Side-chain substitutions in a minibinder against an Hpt domain-containing protein

The target is an Hpt domain-containing protein from an unclassified Thiomicrorhabdus, or possibly one domain of it: MQASQSSSHDVVSQERLDELNTLIGEQLPLVLNTYIDTSSINVDELLNAQERRDYIHMASVCHKLKGSASSIGATNLPQLCVQLEELLNQTKDINEIPKVLSMIQTENSAIIHTLKNYLNSLNT

The starting design is a minibinder of 65 residues: MSEEEKIEKFKKLFSKFLKKLEKYKGEDDRKEIIEEFLKELKEIDSNGDLYEIIKEVVYFIFINQ

Here is the predicted structure of the unmutated complex.
């Protein structure tokens, strides 16, 4: 049975994107494309740091991703980043870290898809 | 000042800020440019709603390029 929060959920707040569009206007594609590029690098860095068990670096990258995702209106990714931060702080269940990283990777891919669609709709 | 005038002033300020960032690659110079921009933004946005949104965008999106 799926969790109840899956019933009408967007990965990025439309209200926040519309707000940014009003404020920034023609510069919004720069902001959103910068998120797309840097968030992809951040996810790759998380995976690399996990391979090395560099938990300090993982926490640093996770903080950046959490902040940038929140700034563009991501609705779930910041909470996934919080979950990863909690696992890194406790360090008692290494097996859970890959599961949360996979969820972060999947969620950010969906965010990127949504952002590209949003940008495309502004141009039409 | 109307809300429309405030947004137009912000858009000009943001464009100027982005041009400055493009010219300066050093971390200390970019931090100084960001701080100047945020000070100017606070002057046009007295109740702070625009400031809080843009501060997070600027800090997290542009500092680590």
């Amino acid at each position: 049975m799926q969790a109840s929060q899956s019933s009408s959920h967007d990965v990025v707040s439309q209200e926040r994107l519309d707000e940014l569009n009003t404020l920034i206007g023609e510069q919004l594609p720069l902001v959103l494309n910068t998120y797309i590029d840097t968030s992809s690098i951040n996810v790759d860095e998380l995976l690399n740091a996990q391979e090395r068990r560099d938990y300090i670096h993982m926490a640093s990258v996770c903080h950046k991703l959490k902040g940038s995702a929140s700034s563009i209106g991501a609705t779930n990714l910041p909470q996934l980043c919080v979950q990863l931060e909690e696992l890194l702080n406790q360090t008692k269940d290494i097996n859970e870290i890959p599961k949360v990283l996979s969820m972060i990777q999947t969620e950010n891919s969906a965010i990127i898809h949504t952002l590209k669609n949003y940008l495309n709709s502004l141009n039409t | 000042m109307s809300e429309e005038e405030k947004i137009e002033k912000f858009k000009k300020l943001f464009s100027k800020f982005l041009k400055k960032l493009e010219k300066y690659k050093g971390e200390d110079d970019r931090k100084e440019i960001i701080e100047e921009f945020l000070k100017e933004l606070k002057e046009i946005d007295s109740n702070g709603d625009l400031y809080e949104i843009i501060k997070e965008v600027v800090y997290f999106i542009f500092i680590n390029q």

The site is mostly helical, combining the target's nonpolar Leu23, Ile24, Leu30 and Val31 with the more polar Gln27, Thr34, Tyr35, Ser68 and Ser71. The binder meets it with Phe10, Phe14 and Leu18 of helix 1 and with a face of helix 3 running from Leu50 to Asn64. All structures and binding outcomes here come from computed models of the complex, not from measurement. Each candidate is made from the baseline, the best design so far, and compared with it.

The first candidate, Phe10 to Ile in helix 1, is predicted to bind more tightly. The ring lies against target Leu23 and Ile24, whereas isoleucine only grazes Leu23. Elsewhere, binder Ile7 gains contact with target Thr22, and binder Ile54 with target Leu23, so the smaller residue may let its neighbours settle closer. Ile10 enters the baseline.

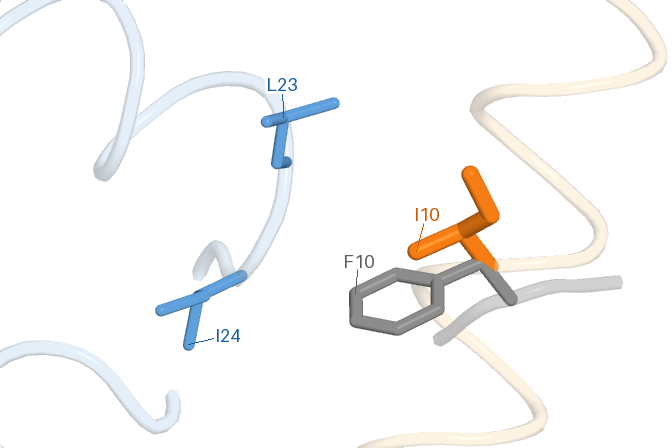
Phe10 to Ile beside target Leu23 and Ile24, with the old side chain gray, the new one orange and target residues blue. Throughout, dashed lines are the polar contacts of just the one model drawn; the discussion ignores those that don't recur across predictions.

Gln65 to Glu, at the binder's C terminus, is predicted to be tolerated. Glutamine rests on target Thr38, while glutamate just reaches target Lys64. The opposite charges form no salt bridge in the model, and the baseline keeps Gln65.

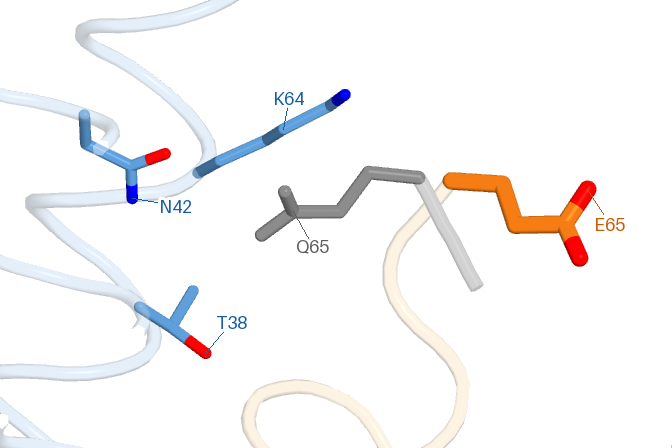
Gln65 to Glu, with target Thr38, Asn42 and Lys64.

Ile54 to Val in helix 3 leaves predicted binding about the same. Both branched side chains sit against target Leu23, suggesting that isoleucine's extra carbon is dispensable. Although binder Phe62 gains contact with target Leu30, the substitution is not adopted.

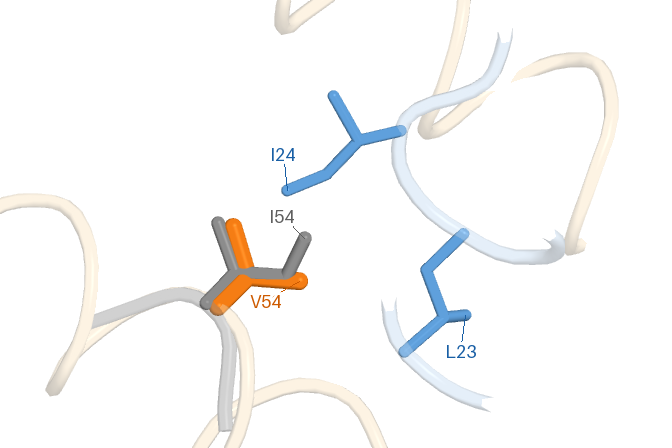
Ile54 to Val, with target Leu23 and Ile24.

Phe60 to Lys in helix 3 is also predicted to be tolerated. The ring covers target Gly67 and Ser68, and lysine lies along Gly67 and Ser71, its methylene chain perhaps standing in for the ring. Binder Ser15 also gains a hydrogen bond to target Gln27. Phe60 stays.

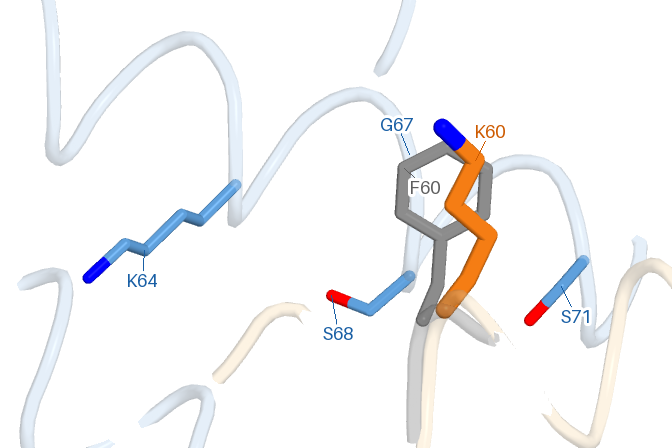
Phe60 to Lys, with target Lys64, Gly67, Ser68 and Ser71.

Ile61 to Asn, at the next position, is predicted to impair binding severely. Isoleucine's packing against target Thr34, Tyr35 and Ser68 gives way to a hydrogen bond with target Ser71, which binder Glu56 now touches too. An amide must shed water to enter an interface, and the new bond probably repays neither that cost nor the lost packing. The candidate is set aside.

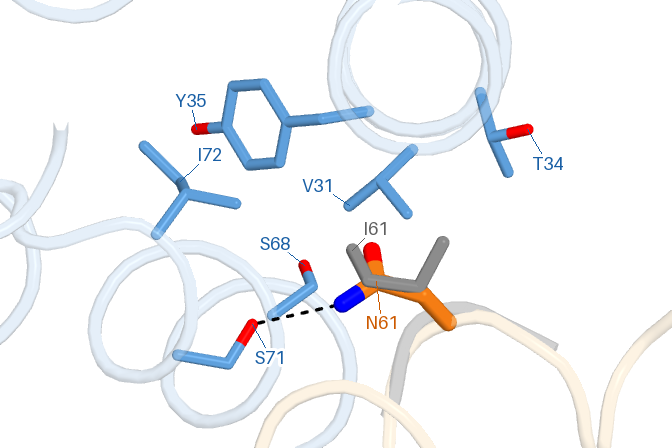
Ile61 to Asn, with target Thr34, Tyr35, Ser68 and Ser71.

Gln65 to Val is about level with the baseline by the score. Its contact moves from target Thr38 to Thr34, and the pose shifts. Binder Ile53, Glu56 and Phe60 pick up target Arg16, Ser71 and Val31, respectively, while binder Phe14, Leu18 and Ile53 lose target Val31, Leu30 and Leu23. Gains and losses appear to cancel, and the baseline stands.

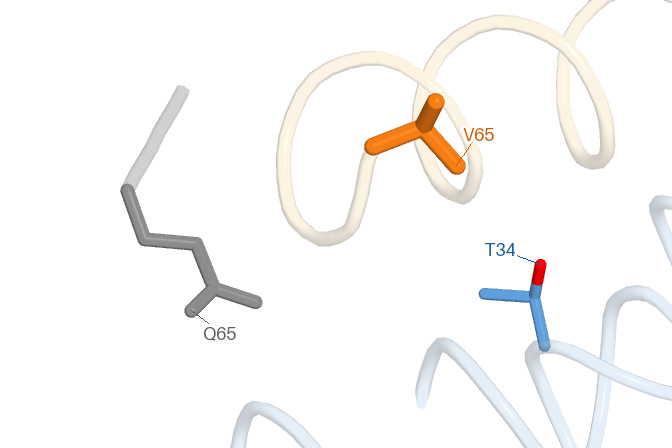
Gln65 to Val beside target Thr34, with the old binder superimposed on the new pose.

Ile61 to Met is predicted to be advantageous. Where isoleucine meets target Thr34, Tyr35 and Ser68, methionine meets Leu30, Val31 and Thr34, a more hydrophobic patch that plausibly suits its long, flexible chain. Binder Ile53 gains target Arg16 and Leu20, and binder Glu56 gains target Ser71, although binder Phe14, Leu18 and Phe60 lose target Val31, Leu30 and Gly67, respectively. Met61 is carried forward.

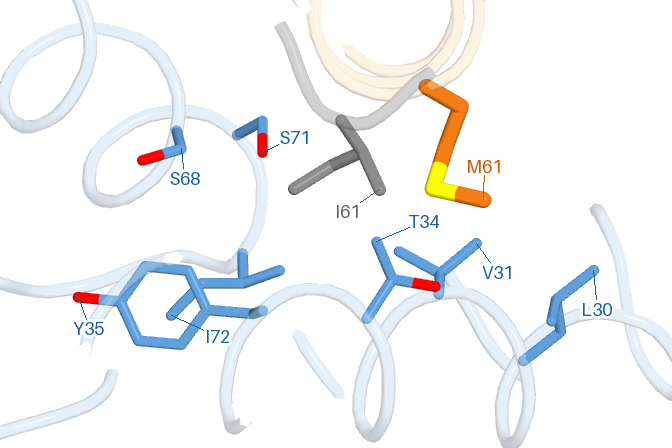
Ile61 to Met, with target Leu30, Val31, Thr34, Tyr35 and Ser68.

With Ile10 to Leu, the design is predicted to bind more weakly. Both isomers only brush target Leu23, so the contacts do not explain the difference. Ile10 is retained.

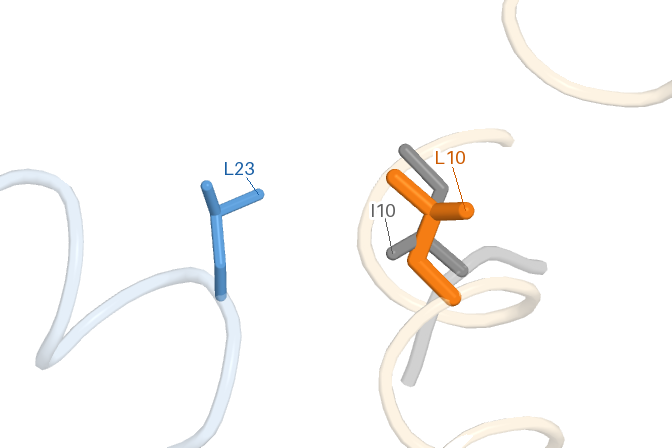
Ile10 to Leu, with target Leu23.

Phe60 to Ile is predicted to be highly damaging. In this baseline the ring spans target Val31, Thr34, Tyr35 and Ser68, but isoleucine reaches only Ser68 and Ser71. Binder Ile53 also loses target Arg16, and binder Val57 loses target Leu20. Lysine was tolerated before Met61 arrived, when the ring had a narrower footprint, so the ring may matter more in its present setting. It stays in place.

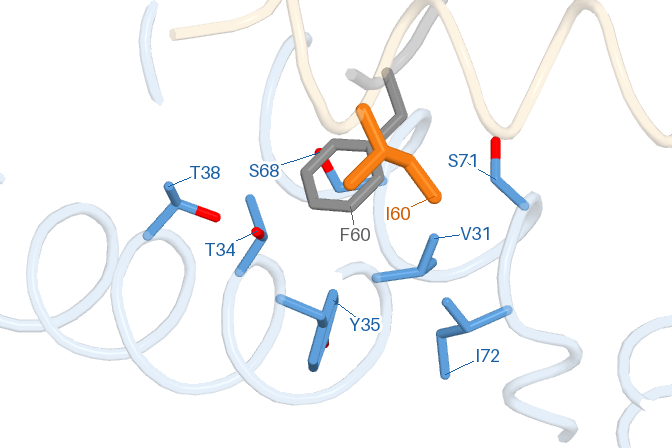
Phe60 to Ile, with target Val31, Thr34, Tyr35, Ser68 and Ser71.

Val57 to Ser in helix 3 is far inferior by the score. Valine nestles among target Leu20, Val31 and Ser71, whereas the serine variant cannot be placed reliably on the target. A small hydroxyl side chain probably leaves this central, largely nonpolar space poorly filled. The baseline keeps valine.

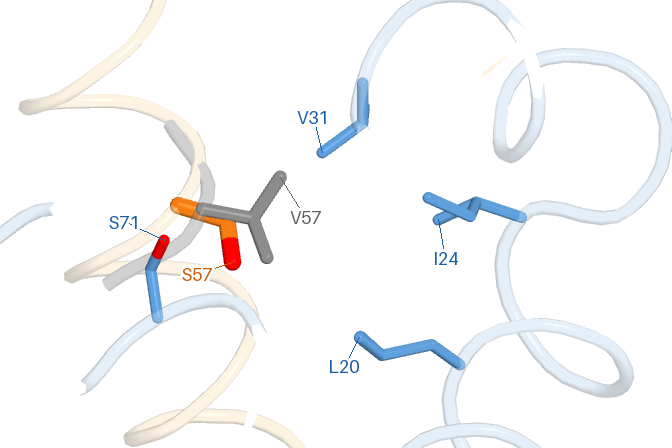
Val57 to Ser, superimposed on the earlier pose, with target Leu20, Ile24, Val31 and Ser71.

Met61 to Asp is predicted to impair binding greatly. Methionine covers target Leu30, Val31 and Thr34, but aspartate yields no dependable model of the complex. Burying a charge there would be costly, and together with the asparagine result this suggests that the position needs a nonpolar residue. Met61 remains.

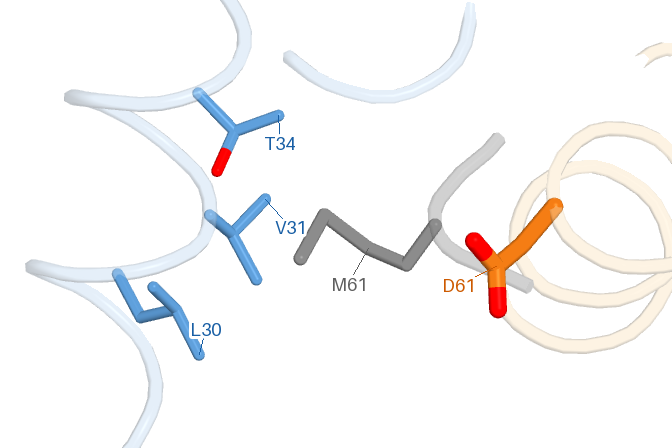
Met61 to Asp, superimposed on the earlier pose, with target Leu30, Val31 and Thr34.

Ile10 to Gly is predicted to weaken binding. The light touch on target Leu23 disappears, and glycine may also loosen helix 1. Since isoleucine outranks phenylalanine and leucine as well, its particular shape seems to count for more than the extent of its contact, and it is kept.

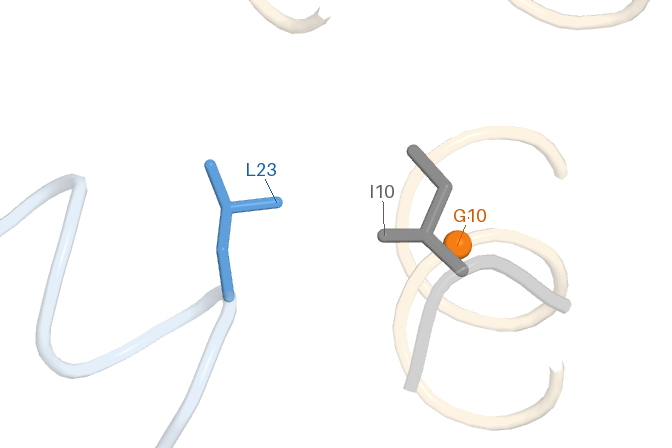
Ile10 to Gly, with target Leu23.

Lys11 to Leu in helix 1 is predicted to be neutral. Lysine skims target Thr22 and Leu23, while leucine settles against Leu23 and Ile24. The added hydrophobic contact brings no evident benefit, and the baseline is unchanged.

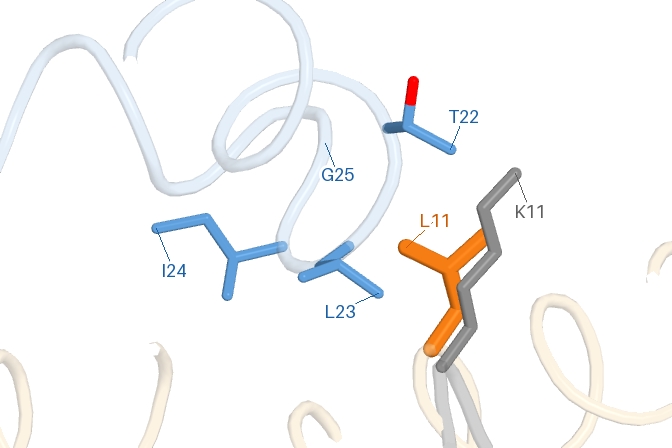
Lys11 to Leu, with target Thr22, Leu23, Ile24 and Gly25.

The candidate with Ile53 to Trp in helix 3 is predicted to bind much more weakly. Tryptophan keeps isoleucine's contacts with target Arg16 and Leu20, adds Glu19 and Leu23, and hydrogen bonds to the backbone of target Ser71. However, binder Ile54, Val57 and Phe60 lose target Leu23, Leu20 and Val31, respectively. The bulky indole seems to gain its contacts at the expense of the rest of the helix, and Ile53 stays.

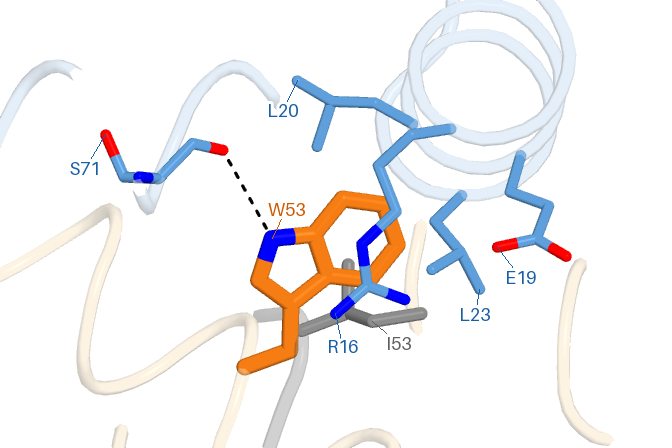
Ile53 to Trp, with target Arg16, Glu19, Leu20, Leu23 and Ser71.

Combining Phe14 to Arg, Glu56 to Ser and Phe60 to Leu is predicted to be strongly damaging. Binder Phe14 lies against target Ile24 and Gln27; arginine still touches Ile24 and hydrogen bonds to its backbone and to Gln27. Binder Ser56 still meets target Ser71 but lacks glutamate's salt bridge to target Arg16 and hydrogen bond to target Ser70. Binder Leu60 retains only target Thr34, and binder Val57 loses target Leu20. Removing the ring at 60 is a plausible contributor, given the isoleucine result, but the effects cannot be separated. None of these substitutions is kept.

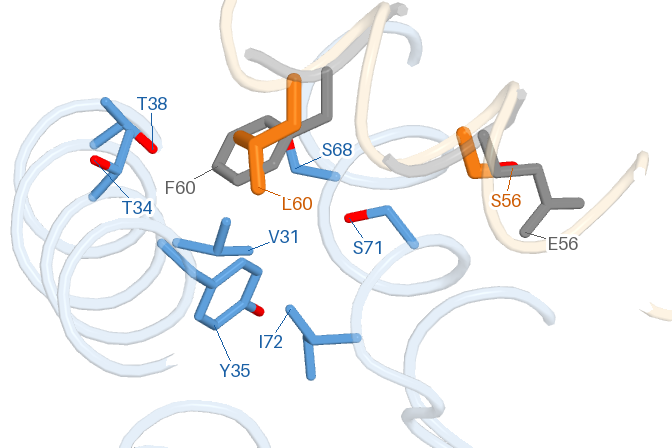
Phe60 to Leu and Glu56 to Ser, with target Val31, Thr34, Tyr35, Ser68 and Ser71.

Leu50 to Ile in helix 3 is predicted to be tolerated. Either isomer rests on target Leu23, which seems indifferent to the branching here, though binder Val57 loses target Leu20. The baseline does not change.

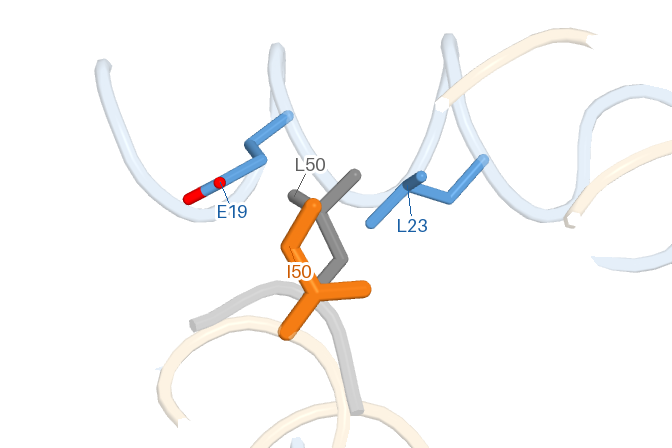
Leu50 to Ile, with target Glu19 and Leu23.

Together, Leu18 to Val, Leu50 to Met and Ile54 to Val are predicted to improve binding. Position 18 still meets target Gln27, positions 50 and 54 still meet target Leu23, and binder Val57 loses target Leu20, so the contacts offer no clear explanation. Val54 alone was neutral in an earlier baseline, and no single substitution can take the credit. All three are carried forward.

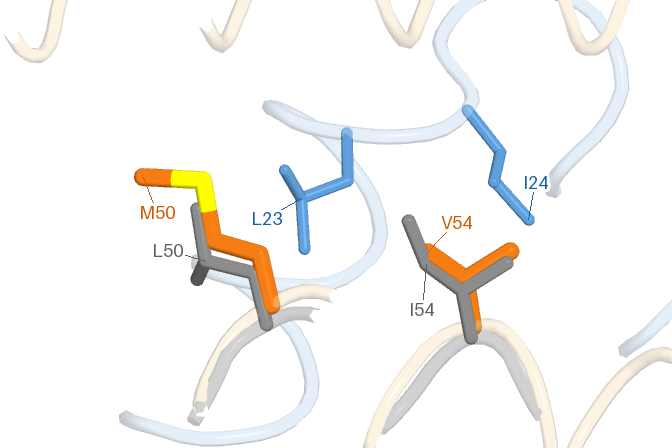
Ile54 to Val and Leu50 to Met, with target Leu23 and Ile24.

Lys11 to Arg makes little difference to predicted binding. Lysine lightly touches the target from Thr22 to Gly25, while arginine hydrogen bonds to the backbone of target Asn21 and Thr22. These bonds may merely replace bonds to water, and Lys11 remains.

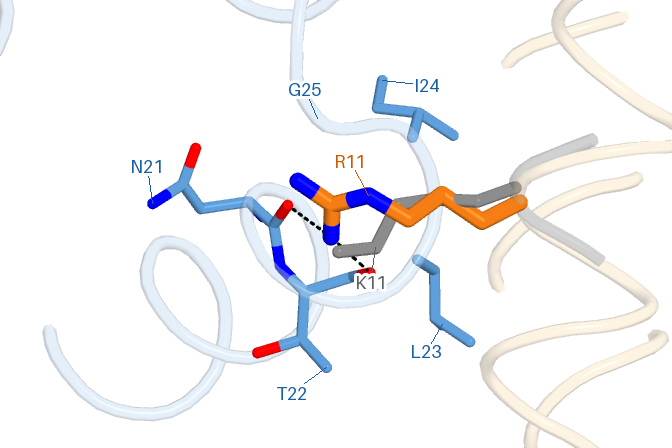
Lys11 to Arg, with target Asn21 through Gly25.

Val58 to Ala in helix 3 is superior by the score. Neither residue makes lasting contact with the target. However, binder Lys11 now lies against target Ile24, binder Phe14 regains target Val31, and binder Ser15 hydrogen bonds to target Gln27. These gains all fall in helix 1, suggesting that less bulk at 58 lets that helix sit better on the site. Ala58 is adopted.

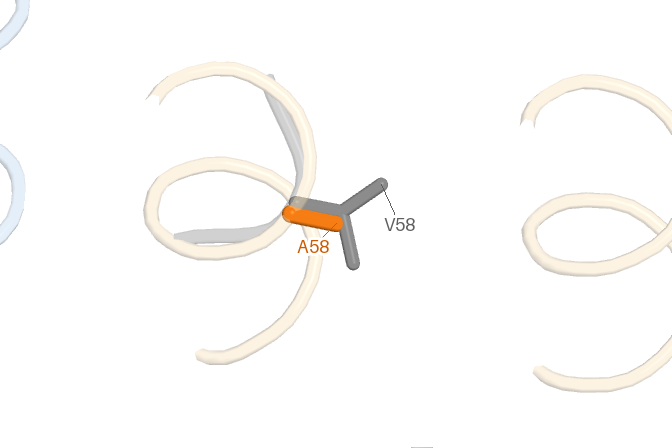
Val58 to Ala, with no target residue near enough to be drawn.

The best design overall carries Ile10, Val18, Met50, Val54, Ala58 and Met61. Its interface is modelled with confidence, and it is predicted to bind far more tightly than the starting design.

Its sequence is: MSEEEKIEKIKKLFSKFVKKLEKYKGEDDRKEIIEEFLKELKEIDSNGDMYEIVKEVAYFMFINQ

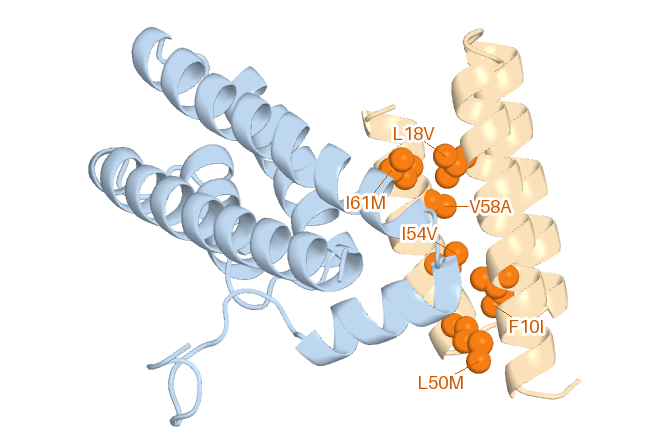
The final complex, with the target pale blue, the binder pale orange and side chains that differ from the start as orange spheres.

Against this target, the predictions favor a helix with a closely fitted nonpolar face. It offers valine at 57 to target Leu20 and Val31, phenylalanine at 60 to target Val31, Thr34, Tyr35 and Ser68, and methionine at 61 to target Leu30, Val31 and Thr34. Medium-sized hydrophobic residues at 50, 53 and 54 surround target Leu23. Binder Phe14 covers target Ile24 and Gln27, and binder Glu56 hydrogen bonds to target Ser70, though neither is tested alone. At the margin of the interface and away from it, isoleucine at 10 and alanine at 58 are preferred, apparently for how they seat other residues.

The predictions disfavor polar or charged residues at 57 and 61, tryptophan at 53, leucine or glycine at 10, and a smaller aliphatic residue at 60 once Met61 is present. Positions 11 and 65 accept varied chemistry without gain. Extra contacts or hydrogen bonds from one side chain are generally not favored when they cost packing along helix 3.